The surface this nanobody covers, on a STAS domain-containing protein from Sphingomonadaceae, is a mostly helical patch of hydrophobic side chains bordered by polar and charged ones. Every structure and outcome here is computed, by comparing predicted interfaces, and none is measured.

The target: MTTIKLPARCDRAAAEALFPEFVAAMGSGATEVDGSAVTQIGQSVLQLLVSARRSGNGATITRSDALTKAAEMTGLTGELFDGDKA

The starting binder: DVQLVESGGGLVQPGGSLRLSCAASGFTSSLEAMGWFRQAPGKEREFIGAIIRFLGSAYYAISERGRFTISRDNSKNTLYLQMNSLRPEDTAVYYCAAQSLFSLGFPRPSAYDYWGQGTLVTVSS

Computed backbone of the complex, before any changes:
Amino acid sequence: MTTIKLPARCDRAAAEALFPEFVAAMGSGATEVDGSAVTQIGQSVLQLLVSARRSGNGATITRSDALTKAAEMTGLTGELFDGDKA
Amino acid sequence: DVQLVESGGGLVQPGGSLRLSCAASGFTSSLEAMGWFRQAPGKEREFIGAIIRFLGSAYYAISERGRFTISRDNSKNTLYLQMNSLRPEDTAVYYCAAQSLFSLGFPRPSAYDYWGQGTLVTVSS
């Protein structure tokens, strides 16, 4: 079990810094992503989250209001948060 | 369909440099990652590094840091591998590979949908 905490500002630099943690988590079982602190999020971190949902056992993402809104604006709500994502 | 064609391989002396190119054609705008692997005789394909579309920098296997640089020219749909300070153990067939959908399993050859035919690099006196 690996938990990855997203920073408040999830820009491209954050995606670059987080990427090794996501790669390392592939070797463990379930991955949990704590997005509760997120106040701003860009496409690079959104795509990293999509990749984590697609890969291995998938990831479970805890959302903030900002993350929820960003997912809605980009059409990614189902991919990021639906529990039956195959 | 995507086609990948490597070039730039050849014979080089120890300590030398080579730049490999991988020309991509077809539906290349759908590719989420491109990377380099190599295979020495009698060994499995070894990951060198990759460029992931949504990140700004290349990701490298830890063992290859410092000598190899991956870059991409998006206007030419070409991936490059610059190899410096070459050693005899770098002798291998070098492969370009691409993923349509990026997977976090990307260091594994099984994660790649498209492969080039390979280009031979021989490092010898």

Initially, binder I52, L55, Y59, F102 and F106 gather around target F19. Binder F54 and L104 cover neighbouring surfaces, and binder E32 pairs with target R54. Each mutant is made from the best binder so far, the incumbent.

Q: With E to D at position 32 and S to R at position 100, does the binder attach better?

A: No, predicted binding is about as before, and the incumbent stays. The shorter D32, in CDR1, loses the salt bridge to target R54, while R100, in CDR3, finds no steady partner. Binder Y59 gains contact with target V23, perhaps compensating.

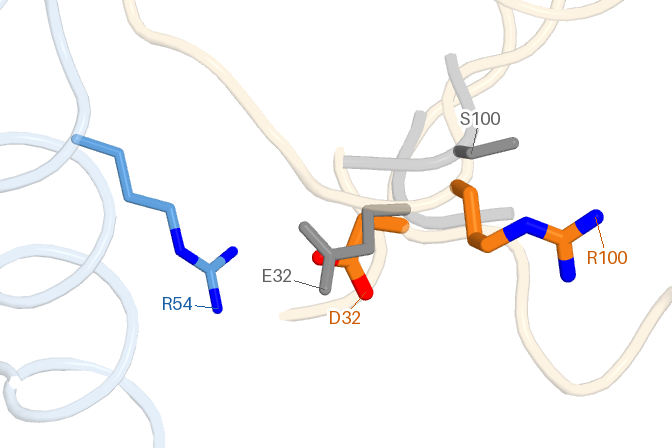
E to D at 32 and S to R at 100, with old side chains gray, new ones orange and target R54 blue. In every panel, a dashed line is a polar contact in that particular model; the text counts only contacts that most of the models share.

Q: Should S to V at position 57 with F to E at position 102 enhance or reduce affinity?

A: A large reduction is expected. Binder S57 only grazes target E16, but F102 rests against target F19 and S51. The mutant cannot be placed reliably; putting a charge against that aromatic ring is a plausible cause.

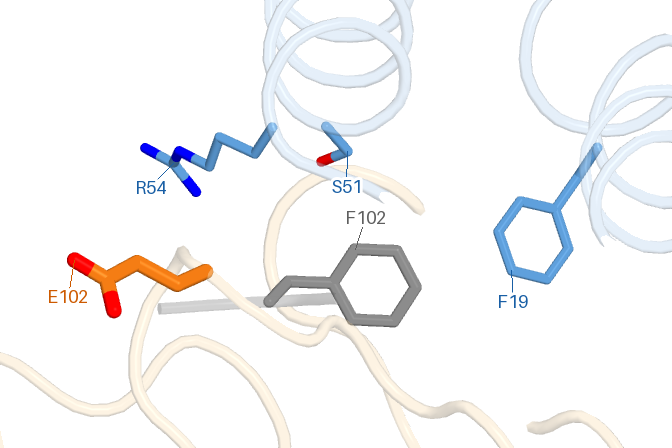
F to E at 102, overlaid on the earlier pose, with target F19, S51 and R54.

Q: Should we expect G to L at position 105 and F to Y at position 106 to leave binding intact, or change it?

A: Change it for the better, the prediction says, and both carry forward. In CDR3, leucine packs against target M26, which glycine hardly reached, while tyrosine keeps the ring's contacts with target F19 and V23. Binder L104 also gains target F19, though binder G56 loses a backbone hydrogen bond to target E16. Added hydrophobic packing may explain the gain.

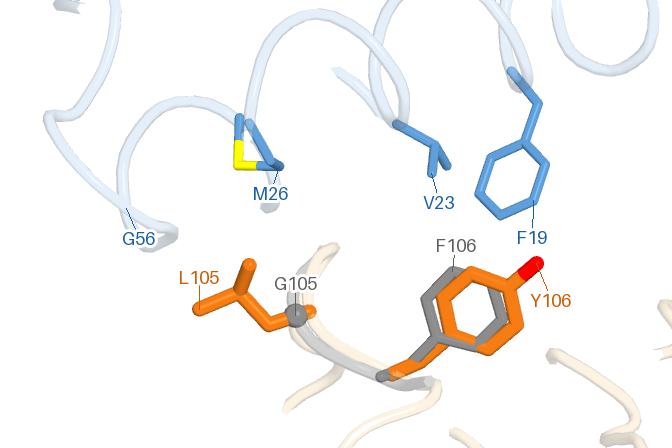
G to L at 105 and F to Y at 106, with target F19, V23 and M26.

Q: A colleague asks how F to H at position 54 with F to Y at position 102 compares with the incumbent. Your opinion?

A: It is predicted to bind far more poorly, with no dependable placement. Binder F54, in CDR2, had lain against target S44, Q47 and L48. Both new rings are more polar, which may suit these surfaces badly.

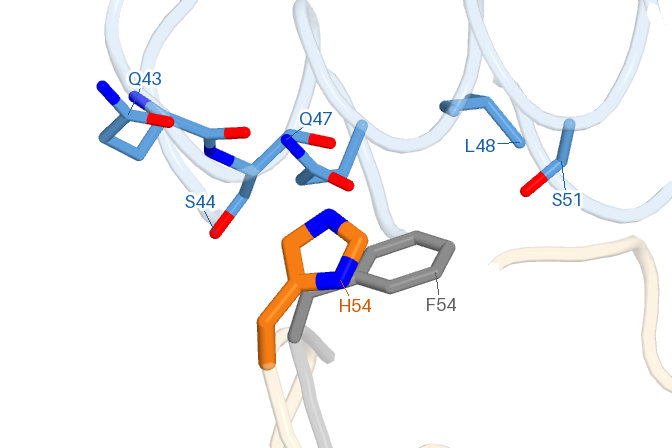
F to H at 54, overlaid on the earlier pose, with target S44, Q47 and L48.

Q: True or false: F to Q at position 102 with L to I at position 104 changes binding very little.

A: False; modelled binding deteriorates sharply, and the arrangement becomes uncertain. Binder L104 had nestled among target F19, F22, M26, S51, A52 and S55. Isoleucine's different branching could spoil that fit, or losing the ring at 102 could suffice.

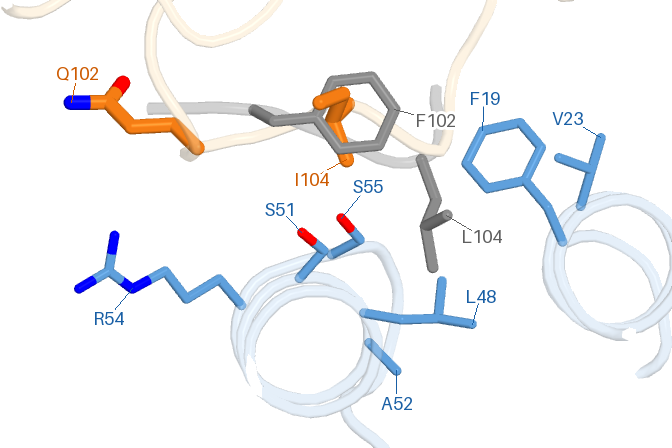
F to Q at 102 and L to I at 104, with target F19, S51, A52 and S55.

Q: After F to W at position 54 and F to R at position 102, is attachment better?

A: No, it is predicted to be much weaker. Binder W54 reaches target F19 but loses target S44. Binder R102 hydrogen-bonds to target Q47, yet leaves target F19 and brings positive charge near target R54, probably a poor exchange.

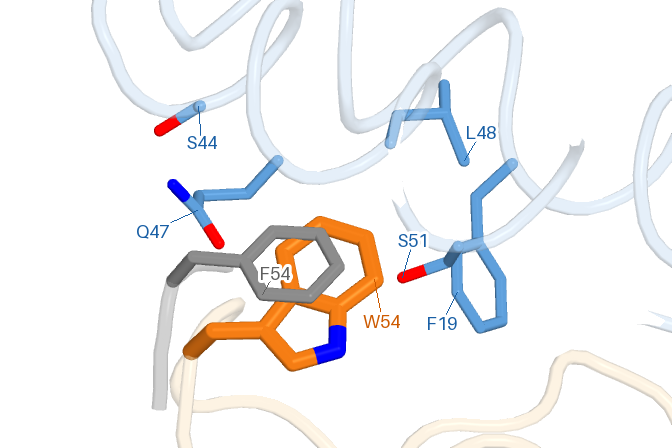
F to W at 54, with target F19, S44, Q47 and L48.

Q: Is S to K at position 57 with L to R at position 101 affinity-enhancing or affinity-reducing?

A: It is expected to be enhancing, and becomes the incumbent. Lysine replaces a hydrogen bond to target E16 with packing and a salt bridge. Arginine still lies against target R54 and adds a salt bridge to target E79. The new pairings apparently outweigh having two arginines close together.

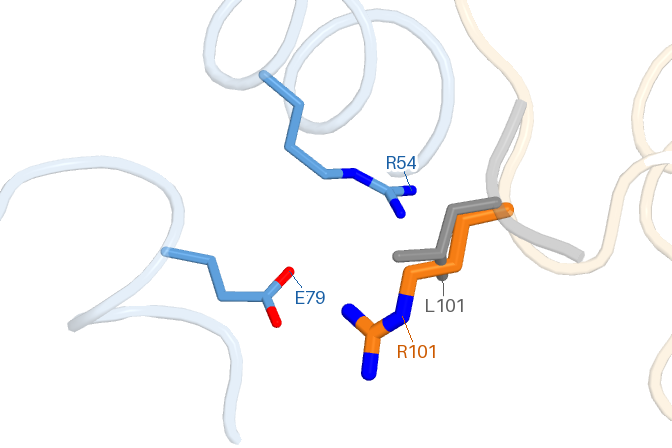
L to R at 101, with target R54 and E79.

Q: Will R to L at position 101 and S to N at position 103 preserve binding or change it?

A: Predicted binding changes greatly, for the worse. Binder N103 gains a hydrogen bond to target S55, but the salt bridges from binder R101 to target E79 and binder E32 to target R54 vanish, probably the larger effect.

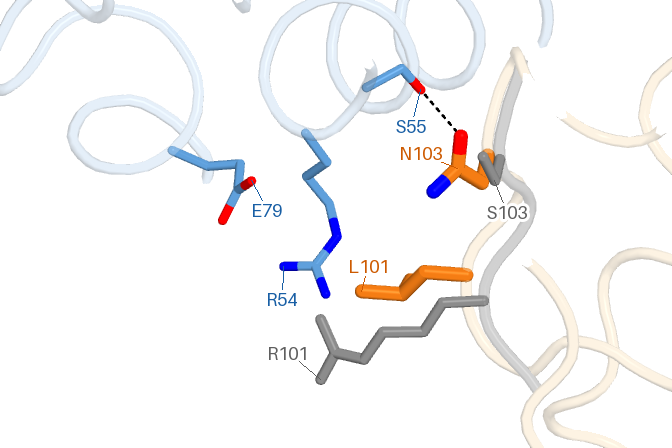
R to L at 101 and S to N at 103, with target R54, S55 and E79.

Q: What would you tell a colleague about G to D at position 56 with R to L at position 101?

A: Computed binding is poorer than the incumbent's. Binder position 56 only brushes target R12 either way. The salt bridges to target E79, R54 and E16 all disappear, again suggesting that arginine serves position 101 better.

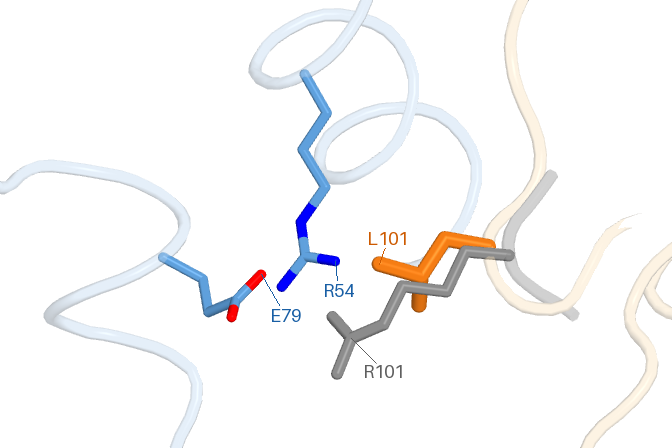
R to L at 101, with target R54 and E79.

Q: True or false: S to N at position 103 with A to V at position 111 makes little difference.

A: False; predicted binding improves, and both are kept. With binder R101 present, N103 packs against and hydrogen-bonds to S55 in a target loop that serine scarcely reached, although binder F102 loses target S51. Binder V111 has no lasting contact, so asparagine is the likelier contributor.

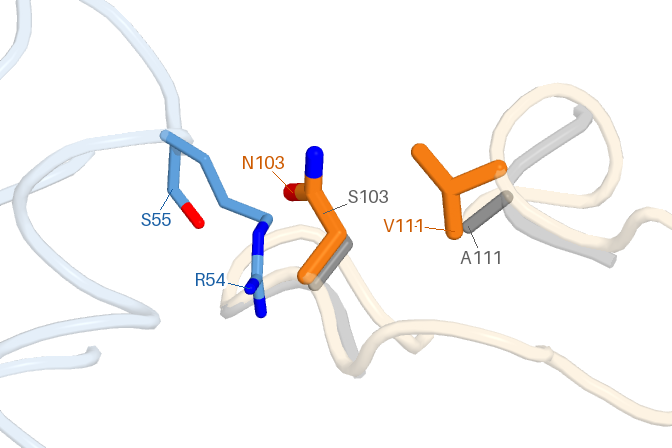
S to N at 103 and A to V at 111, with target R54 and S55.

Q: Does the binder attach better with F to Y at position 102 and L to R at position 104?

A: No, far less well in the prediction, which finds no convincing arrangement. Arginine would put charge into leucine's largely hydrophobic seat, and tyrosine adds a hydroxyl to a ring touching target F19. Either could be responsible.

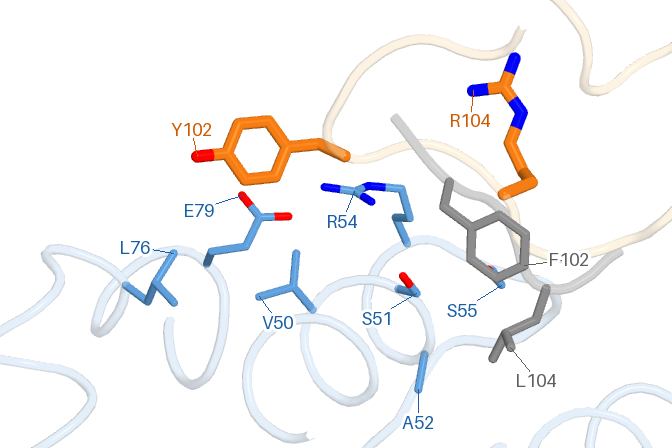
F to Y at 102 and L to R at 104, overlaid on the earlier pose, with target S51, A52, R54 and S55.

Q: Would E to K at position 32 with N to G at position 103 raise or lower affinity?

A: It is expected to fall steeply. Lysine cannot pair with target R54, and glycine gives up the hydrogen bond to target S55. Binder R101 also loses target E79, suggesting that these polar contacts support one another.

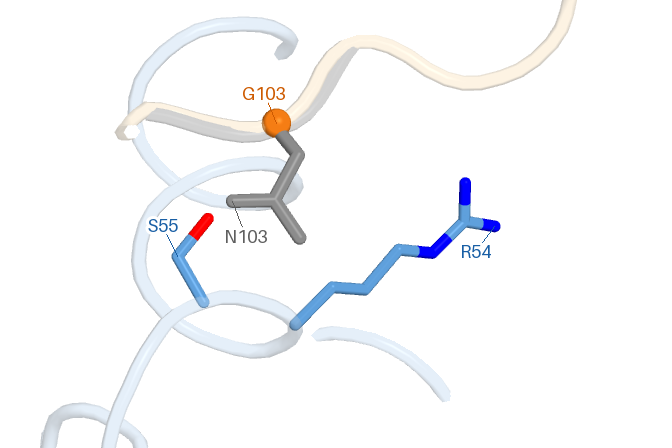
N to G at 103, with target R54 and S55.

Q: Do R to W at position 53 and N to S at position 103 leave binding intact, or alter it?

A: They alter modelled binding for the worse. Neither side chain at binder position 53 engages the target steadily, so serine's lost hydrogen bond and packing with target S55 offer the simpler explanation.

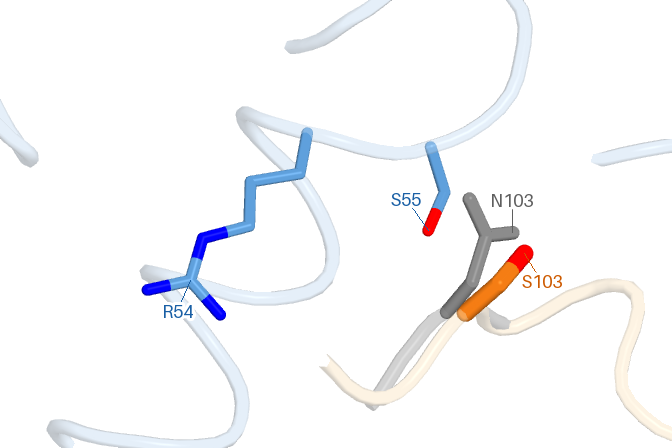
N to S at 103, with target R54 and S55.

Q: My colleague wonders about R to L at position 101 with L to G at position 105. What is your view?

A: Predicted binding is far poorer. Undoing these earlier mutations removes the salt bridges to target E79 and R54 and most contact with target M26. Both polar and hydrophobic losses probably matter.

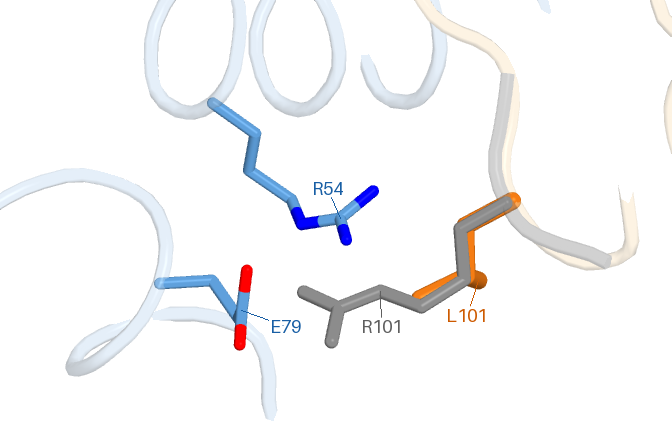
R to L at 101, with target R54 and E79.

Q: True or false: L to Q at position 55 with Y to M at position 106 hardly affects binding.

A: False; computed binding deteriorates greatly. Binder Q55 loses target A15, while M106 still touches target F19 and V23. The contacts alone do not explain so large a drop, though a polar amide and a missing ring may cover target F19 less well.

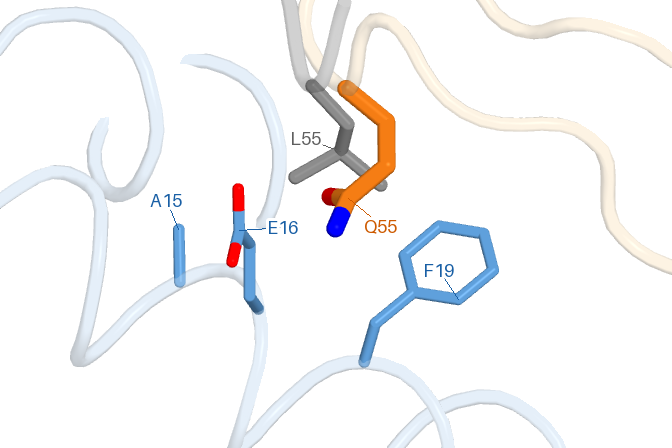
L to Q at 55, with target A15, E16 and F19.

Q: Is attachment better after G to D at position 56 and K to R at position 57?

A: No, it is predicted to be about the same, so the incumbent stays. Binder D56 merely skims target R12, and R57 loses lysine's salt bridge to target E16, suggesting that this bridge is dispensable.

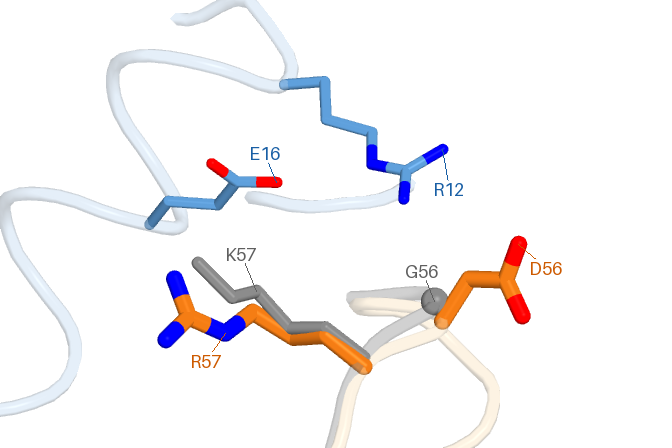
G to D at 56 and K to R at 57, with target R12 and E16.

Q: Is R to D at position 101 with F to Q at position 102 likely to enhance or reduce affinity?

A: A large reduction is expected. Binder D101 pairs with target R54, but binder E32 loses that partner and the bridge to target E79 goes. Binder Q102 trades target F19 for hydrogen bonds to target Q47 and S51, and binder F54 leaves target S44. The new polar contacts apparently cannot repay these losses.

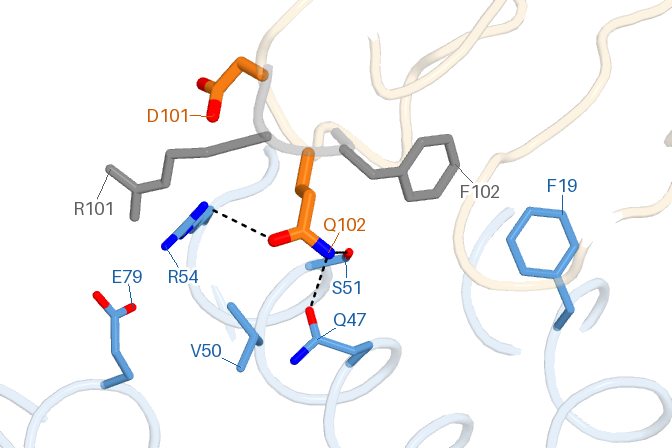
R to D at 101 and F to Q at 102, with target F19, Q47, S51, R54 and E79.

The best design carries K57, R101, N103, L105, Y106 and V111. Its interface is confidently modelled, and its predicted binding is far better than the starting binder's.

Its sequence: DVQLVESGGGLVQPGGSLRLSCAASGFTSSLEAMGWFRQAPGKEREFIGAIIRFLGKAYYAISERGRFTISRDNSKNTLYLQMNSLRPEDTAVYYCAAQSRFNLLYPRPSVYDYWGQGTLVTVSS

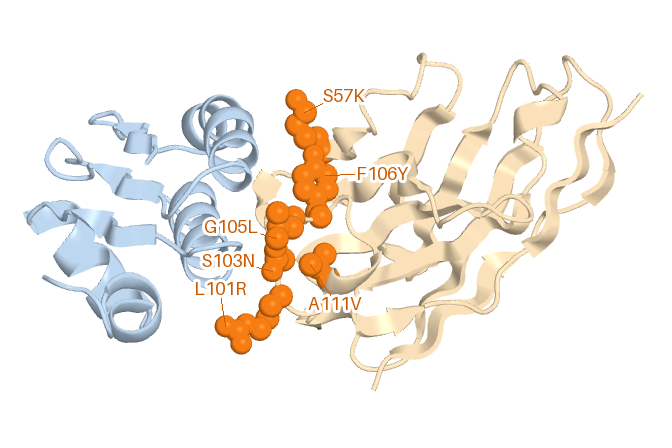
The final complex, with target pale blue, binder pale orange and side chains that differ from the start as orange spheres.

What does this target want? The predictions favor a hydrophobic centre: binder L55, F102 and Y106 around target F19, binder F54 against target L48, and binder leucines 104 and 105 by target M26. Around it, they favor an acid at binder position 32 near target R54, arginine at 101 reaching target E79, and asparagine at 103 bonding to target S55. Binder positions 56 and 57 look more tolerant.

They disfavor making the centre polar or charged, putting lysine at 32, or shortening 101 or 103. Every mutant replacing binder F102 is predicted to bind far worse, even with tyrosine. Because the mutations all come in pairs, each single-position preference remains an inference.